Biochemist: The target is a sigma-70 family RNA polymerase sigma factor from Bacteroidota, and the starting design is a 94-residue minibinder.

Target sequence: MQKQEAEIKLILEGCRKNDRRAQEVLYRMLYKFTMSTAMRYSRDEMDAADILSHAFVRIFKYIHMFDESKGTIFSWVKRIVINEGLDHIKSRNRFMDNVEIETVAEPAIDNAALDRLNADEIMTMIQKLPPATHAVFVLYAVEGYKHKEIAEALGISEGTSKWHLSEARKTLQKNIAYVNTA

Starting binder sequence: DEDEDETEEEAEEARRRARAILRELRRQFPDDPDFNAVLVRLLRAAKSPRRGLSFLESIYRRAPRMTPGERAFYAGLLVLAFGPPGGIDWDLDD

In silico complex, binder last:
């Protein structure tokens, strides 16, 4: 990315001083990235906007703690948005750690049926997942978290995380099959 | 699975084509690191070179019409569809 690392550094220094112009520039620069991230943990655009609003309050409050030597502003901000998204999901339902570990059969999802779905149908299927199953799917499949990391982030066991991923597969496969039989 | 009939020559051709598509997607969407990361995970999850190629071809056709969030979700769904990594050597660059 040639977003002018020197320009970003100047914007960050302004944000550390609570300069409202710098804050607006940073917000605009990060908006598409952070909204895309927030949408992954949302049921609709209102949820995403709420997550993003809470995330930016924290971003500006803690930007003075951001250490450029340990990562990029994008990775640091992404972590804040994810945490706000997970908190948003948790506020609607508590996650339960009550699943015994089982060997999980992994049936294939029909590739041809997936090709017939548009993006809105896919988004809706994921957003309709139960809260904990939704969170596990996004963290695992999109964010690349390992089950141990998911367990820590959600306050569940690794076995429960694996169970939710299996449930996501079953639910999505069932929903895809249902759409094709209509 | 219908991929069991794939010859070694067909498998190598599928890997070459998949690498070419991956490079083109990275060129078209250089500012979407989440999407690029999911594409690598998708290939590593694939159970055969032909299936991996088929999924990349589907993504290649669809990606220009999608938002970044939609692209990541679609690729993530395909990762989930494969389950554990298939162990295929795609000879990808670091």
């Amino acid at each position: 990315m040639q977003k002018q690392e020197a320009e970003i550094k100047l914007i960050l220094e302004g944000c550390r001083k609570n300069d409202r112009r710098a804050q607006e520039v940073l917000y605009r620069m990060l908006y598409k990235f952070t909204m895309s991230t927030a949408m992954r943990y949302s049921r609709d655009e209102m949820d995403a906007a709420d997550i993003l609003s809470h995330a930016f309050v924290r971003i500006f409050k803690y930007i003075h703690m951001f250490d450029e030597s340990k990562g990029t502003i994008f990775s640091w901000v992404k972590r804040i948005v994810i945490n706000e998204g997970l908190d948003h999901i948790k506020s609607r339902n508590r996650f339960m750690d009550n699943v015994e570990i089982e060997t999980v059969a992994e049936p294939a999802i029909d590739n041809a049926a997936l090709d017939r779905l548009n993006a809105d149908e896919i988004m809706t299927m994921i957003q309709k997942l139960p809260p904990a199953t939704h969170a596990v799917f996004v963290l695992y499949a999109v964010e690349g978290y390992k089950h141990k990391e998911i367990a820590e982030a959600l306050g569940i066991s690794e076995g429960t995380s694996k169970w939710h991923l299996s449930e996501a597969r079953k639910t999505l496969q069932k929903n895809i099959a249902y759409v094709n039989t209509a | 699975d219908e991929d069991e009939d794939e010859t070694e020559e067909e498998a190598e051709e599928a890997r070459r084509r998949a690498r070419a598509i991956l490079r083109e997607l990275r060129r078209q969407f250089p500012d979407d690191p989440d999407f690029n990361a999911v594409l690598v995970r998708l290939l590593r999850a694939a159970k055969s070179p032909r299936r991996g190629l088929s999924f990349l071809e589907s993504i290649y056709r669809r990606a220009p019409r999608m938002t970044p969030g939609e692209r990541a979700f679609y690729a993530g769904l395909l990762v989930l569809a494969f389950g554990p990594p298939g162990g295929i050597d795609w000879d990808l660059d670091d």

How does the binder sit?

Structural biologist: All structures and binding effects here are computed, with no experimental measurements behind them. The binder's fourth helix lays Phe73, Leu77 and Leu80 across a largely hydrophobic target surface that includes Ile122, Ile126, Phe137 and Leu172. Its third helix runs past target Asn111 and Asp115. From its second helix, Asp34 pairs with target Arg40 and Lys78, while Arg41 reaches the backbone of target Val142.

Biochemist: With that as the incumbent, what does Arg62Tyr/Phe73Trp do to the binder?

Structural biologist: Arg62, on helix 3, hydrogen-bonds to the target backbone at Asp115 and Leu117, and Phe73 nestles against target Arg40, Met123, Ile126 and Val138. The variant ranks lower and has no reliable pose. Tryptophan may be too bulky there, but either mutation could be responsible.

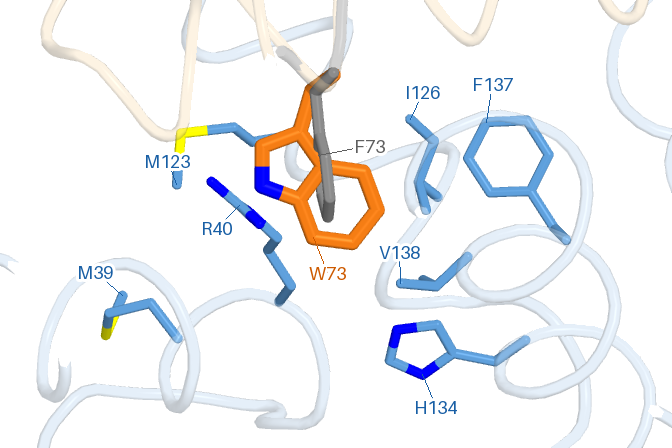
Phe73Trp, with the old side chain gray, the new one orange and target residues including Met123, Ile126 and Val138 blue. Throughout, dashed lines are the polar contacts of just the one model drawn; the description keeps to bonds found in a majority of the models.

Biochemist: What about Asp34Pro?

Structural biologist: Asp34 makes the salt bridges to target Arg40 and Lys78. Predicted affinity decreases, and the binder's placement becomes uncertain. Proline removes the complementary charge and may also disturb helix 2.

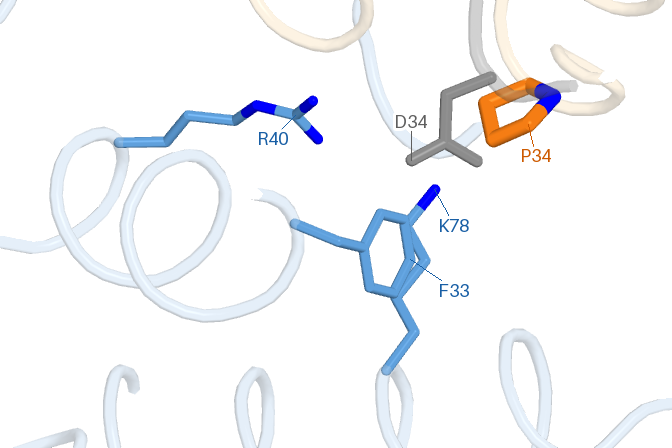
Asp34Pro beside target Phe33, Arg40 and Lys78.

Biochemist: And Arg62Lys?

Structural biologist: Arg62 rests against target Asp115 while making its two bonds to the backbone. Predicted affinity is essentially unchanged, so the incumbent stays. Lysine keeps the same contacts, presumably because it too is a long, flexible hydrogen-bond donor.

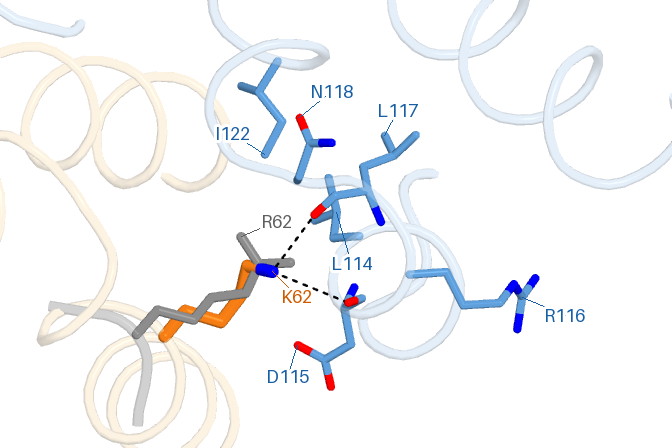
Arg62Lys near target Asp115 and Leu117.

Biochemist: How does Phe55Ala/Leu78Phe fare?

Structural biologist: Phe55, on helix 3, lies against target Asn111, while Leu78, on helix 4, only grazes Asn111 and Leu114. This variant ranks far higher and becomes the incumbent. Phe78 now sits against both target residues, Ala55 hardly reaches Asn111, and binder Arg51 and Ser54 gain contacts with that asparagine. Moving the ring between helices may let both settle more closely, though the pair doesn't separate each mutation's share.

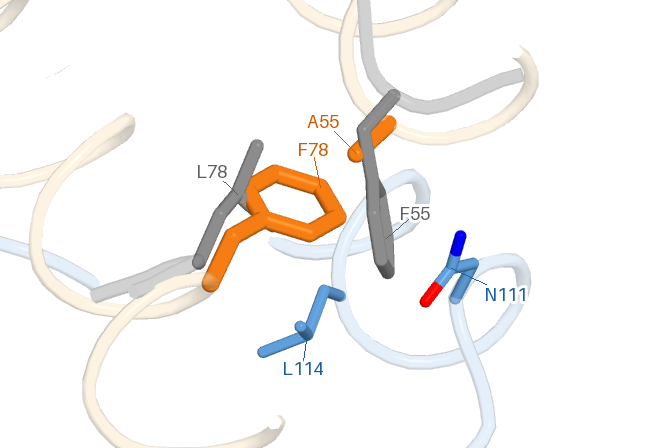
Leu78Phe and Phe55Ala with target Asn111 and Leu114.

Biochemist: What happens with Arg61Ile/Ala81Arg?

Structural biologist: Arg61, on helix 3, forms a salt bridge with target Asp115. Ala81, on helix 4, touches target Ile109 and hydrogen-bonds through its backbone to Arg169. The pair is expected to reduce affinity. Arg81 bonds to target Ile109 and Asn111, but Ile61 finds no steady partner, and binder Arg51 and Ser54 lose contacts with Asn111. Those losses apparently outweigh the gains.

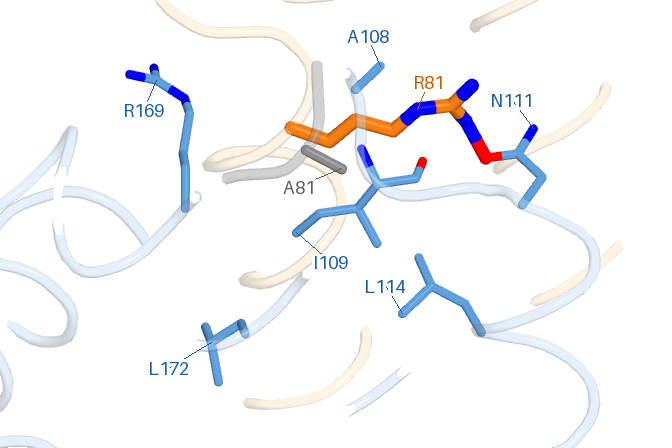
Ala81Arg among target Ile109, Asn111 and Arg169.

Biochemist: And Arg62Leu?

Structural biologist: In the incumbent, Arg62 still bonds to the backbone of target Asp115 and Leu117. The variant ranks about the same and isn't kept. Leucine merely brushes those residues, while binder Tyr74 and Leu77 gain contacts with target Leu114, which may offset the lost bonds.

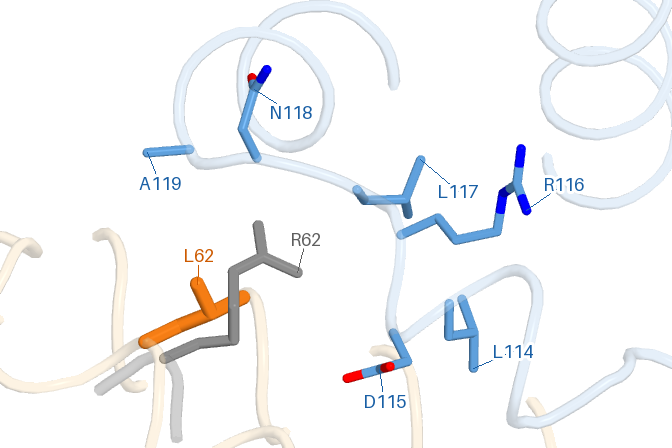
Arg62Leu alongside target Leu114, Asp115 and Leu117.

Biochemist: What does Arg41Phe/Arg51Phe do?

Structural biologist: Both arginines donate hydrogen bonds to the target backbone, Arg41 at Val142 and Arg51, from helix 3, at Ile109. Predicted affinity decreases sharply, and no dependable pose emerges. Phenylalanine side chains cannot make those bonds, a plausible cause at either site.

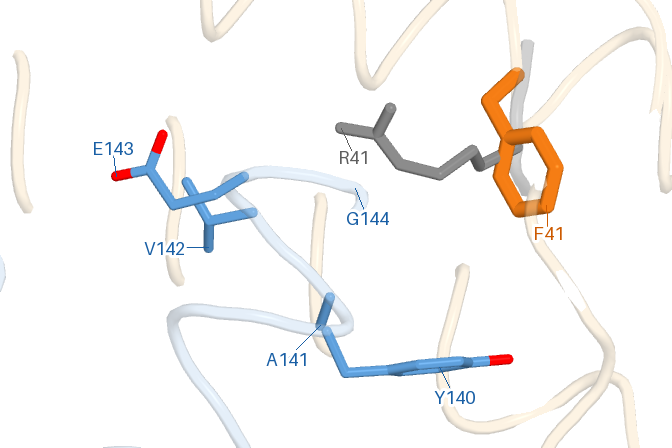
Arg41Phe next to target Val142, Glu143 and Gly144.

Biochemist: How about Val38Leu/Leu77Val?

Structural biologist: Val38, on helix 2, meets target Val142, and Leu77 fits among target Ile122, Met125, Phe137 and Leu172. The pair is expected to enhance affinity and is carried forward. Leu38 only skims target Ala141 and Val142, and Val77 retains just Ile122 and Leu172, so the contacts don't explain the gain.

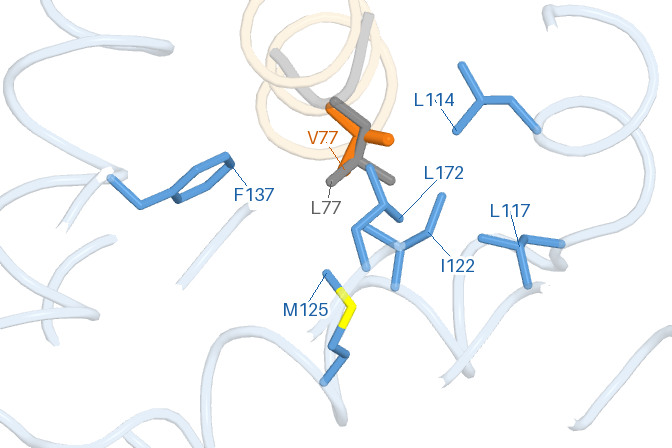
Leu77Val amid target Ile122, Met125, Phe137 and Leu172.

Biochemist: What about Arg62Met?

Structural biologist: Here Arg62 has both a salt bridge to target Asp115 and a bond to its backbone. The variant ranks lower. Met62 makes no lasting contact, and contacts shift elsewhere, with new bonds from the binder's tail. Losing the charge might matter, but leucine is tolerated in the previous incumbent, so the cause is unclear.

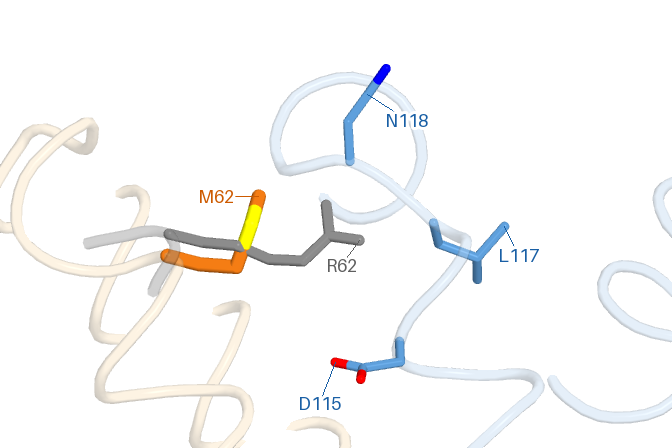
Arg62Met with target Asp115, Leu117 and Asn118.

Biochemist: And Phe78Val?

Structural biologist: The binder's Phe78 ring lies against target Asn111 and Leu114. This mutation is expected to reduce affinity greatly. Valine scarcely reaches Leu114, and binder Arg51 loses hydrogen bonds to target Ile109 and Asn111. The ring probably both fills space and supports the neighbouring polar contacts.

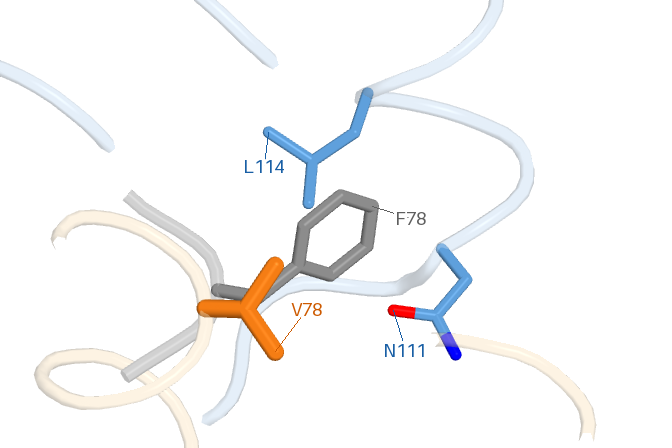
Phe78Val beside target Asn111 and Leu114.

Biochemist: What comes of Arg41Tyr/Gly83Val?

Structural biologist: Arg41 bonds to the backbone of target Val142 and leans on Gly144. Gly83, in the loop after helix 4, lightly touches target Tyr140. The variant ranks far lower and cannot be placed with confidence. Tyrosine may miss arginine's bond, or valine may strain a loop that needs glycine's flexibility.

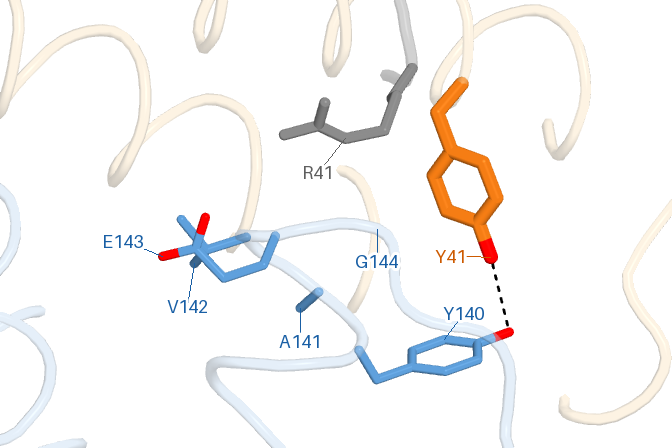
Arg41Tyr near target Tyr140, Val142 and Gly144.

Biochemist: And Arg51Met/Leu80Glu?

Structural biologist: Arg51 bonds to target Ile109 and Asn111, while Leu80 is surrounded by target Phe137, Leu165, Ala168, Arg169 and Leu172. Predicted affinity decreases steeply, with no trustworthy pose. Burying a carboxylate in that mostly nonpolar patch is probably costly, and methionine also gives up arginine's hydrogen-bond donors.

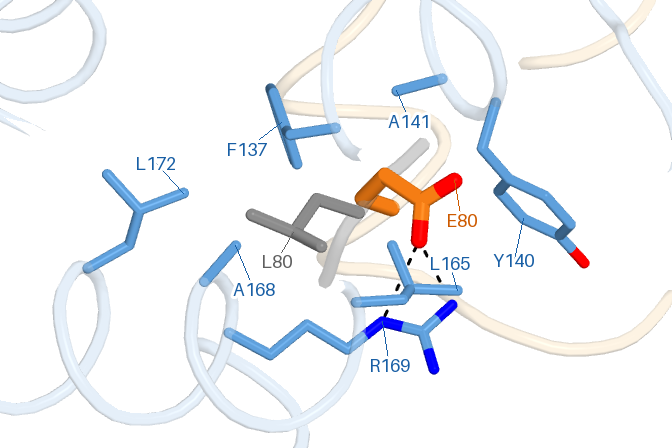
Leu80Glu among target Phe137, Leu165, Arg169 and Leu172.

Biochemist: What does Val77Leu do?

Structural biologist: Val77 touches target Ile122 and Leu172. With leucine restored, predicted affinity increases, making this the incumbent. The longer side chain regains target Met125 and Phe137 and likely fills the hollow better. That suggests Val38Leu, which stays, accounts for the gain from Val38Leu/Leu77Val.

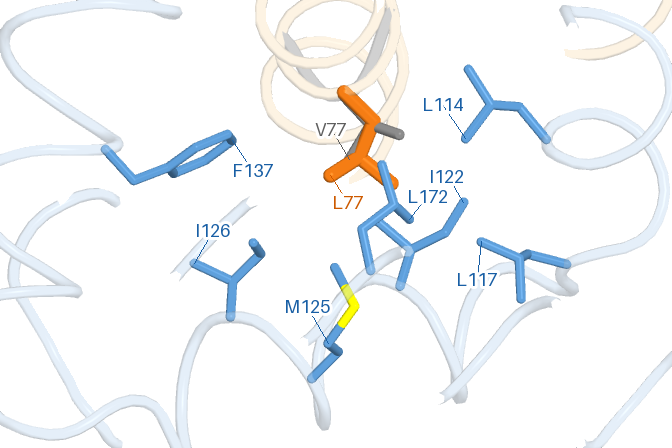
Val77Leu with target Ile122, Met125, Phe137 and Leu172.

Biochemist: How does Leu77Arg/Phe78Pro compare?

Structural biologist: Leu77 occupies that hydrophobic hollow, and Phe78 covers target Asn111 and Leu114. The variant ranks far lower, and its pose is unresolved. Arginine would put a charge among nonpolar side chains, while proline removes the ring and could kink helix 4.

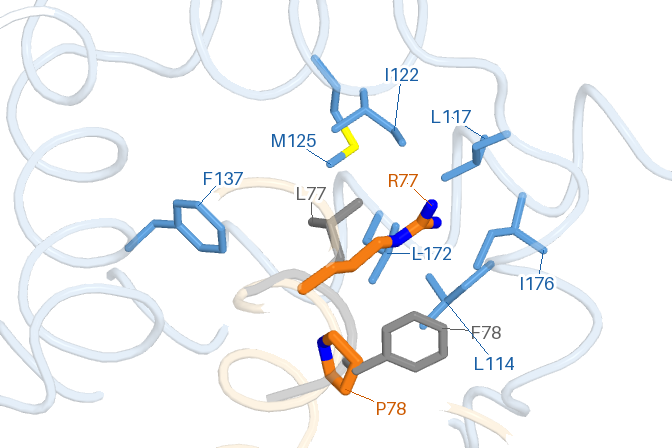
Leu77Arg/Phe78Pro laid onto the earlier design's pose, with target Leu114, Ile122, Phe137 and Leu172.

Biochemist: And Leu77Val/Phe78Leu?

Structural biologist: The same two residues span the target from Asn111 and Leu114 across to Met125 and Leu172. The pair is expected to reduce affinity substantially. Val77 loses target Met125, Leu78 only grazes Leu114, and binder Arg51 loses its bonds to target Ile109 and Asn111. Despite a few new contacts elsewhere, hydrophobicity without enough reach seems insufficient.

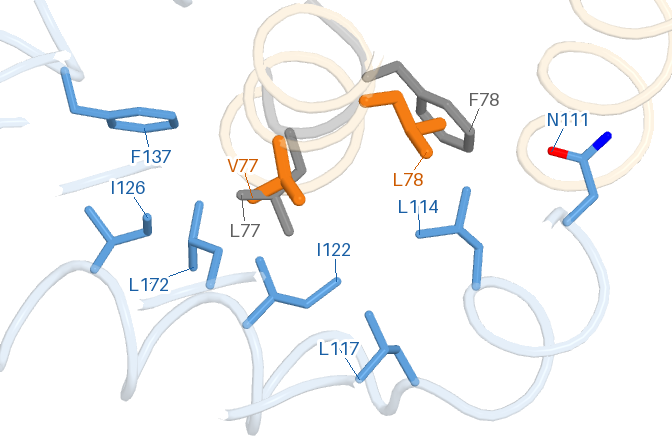
Leu77Val/Phe78Leu facing target Asn111, Leu114, Ile122 and Phe137.

Biochemist: What about Asp34Asn/Phe78Tyr?

Structural biologist: Asp34 touches target Phe33 and pairs with target Arg40 and Lys78, while binder Phe78 meets target Asn111 and Leu114. Predicted affinity decreases markedly. Asn34 has only a hydrogen bond to target Lys78, whereas Tyr78 keeps both of the ring's partners. The lost salt bridges are the visible suspect, but a cost from tyrosine's hydroxyl can't be excluded.

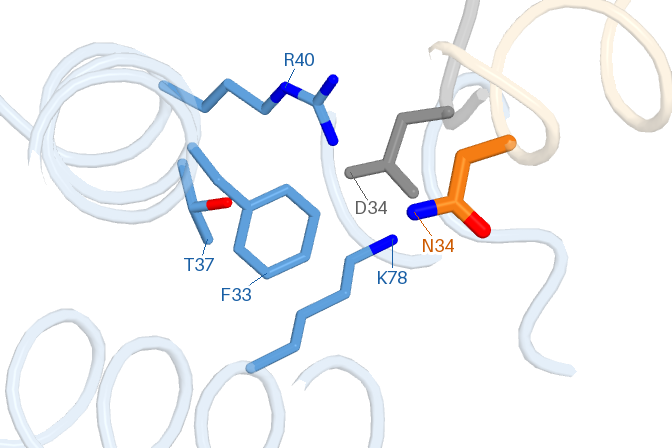
Asp34Asn next to target Phe33, Arg40 and Lys78.

Biochemist: And Phe78Ser?

Structural biologist: Again, the ring being replaced rests on target Asn111 and Leu114. The variant ranks far lower. Serine makes only glancing contact with them, and binder Arg51 loses its bonds to target Ile109 and Asn111. As with valine, a small side chain seems to leave this region unsupported.

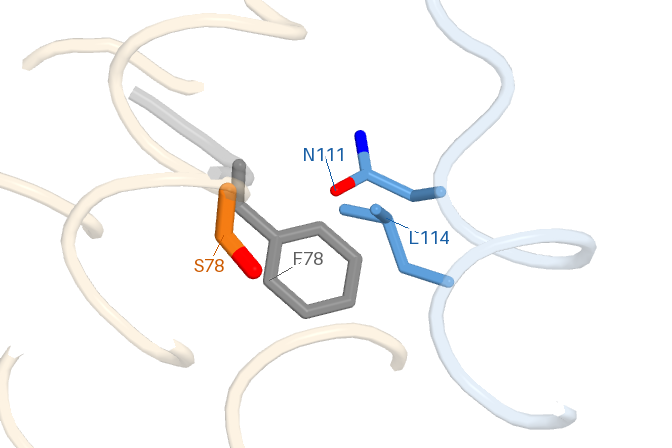
Phe78Ser alongside target Asn111 and Leu114.

Biochemist: Which design ranks highest overall?

Structural biologist: The one carrying Val38Leu/Phe55Ala/Leu78Phe, with leucine back at position 77. Its modelled interface is confident, and it ranks far higher than the start.

Final binder sequence: DEDEDETEEEAEEARRRARAILRELRRQFPDDPDFNALLVRLLRAAKSPRRGLSALESIYRRAPRMTPGERAFYAGLFVLAFGPPGGIDWDLDD

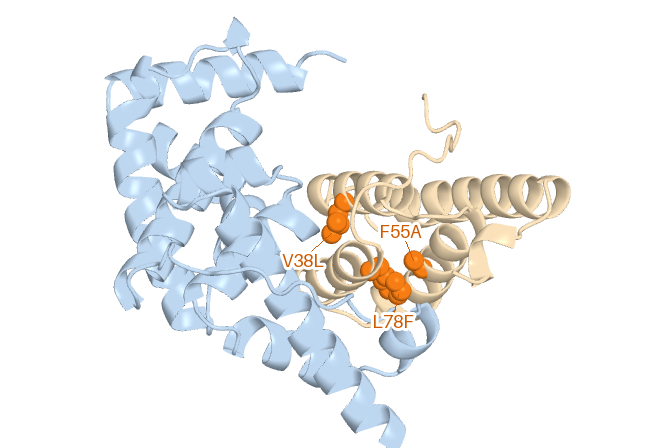
The whole final complex, with the target pale blue, the binder pale orange and side chains that differ from the start as orange spheres.

Biochemist: So what does this target want from a binder?

Structural biologist: The predictions favor a well-filled hydrophobic face on helix 4, made of Phe73, Leu77, Phe78 and Leu80. The clearest evidence is for phenylalanine at 78, against target Asn111 and Leu114, and for leucine over valine at 77. Leucine also appears preferable at 38, while alanine at 55 is supported only together with Phe78.

Around that face, they favor polar anchors: an acidic residue at 34 for target Arg40 and Lys78, arginines at 41 and 51 for the target backbone, and Arg61 for target Asp115. Most of that evidence comes from paired mutations, so individual contributions are less certain. Position 62 is more forgiving, accepting lysine or leucine, although methionine ranks lower in a later background.

They disfavor shrinking the side chain at 78, putting charges at 77 or 80, placing proline in the contacting helices, and trading the anchoring arginines for aromatic or nonpolar residues.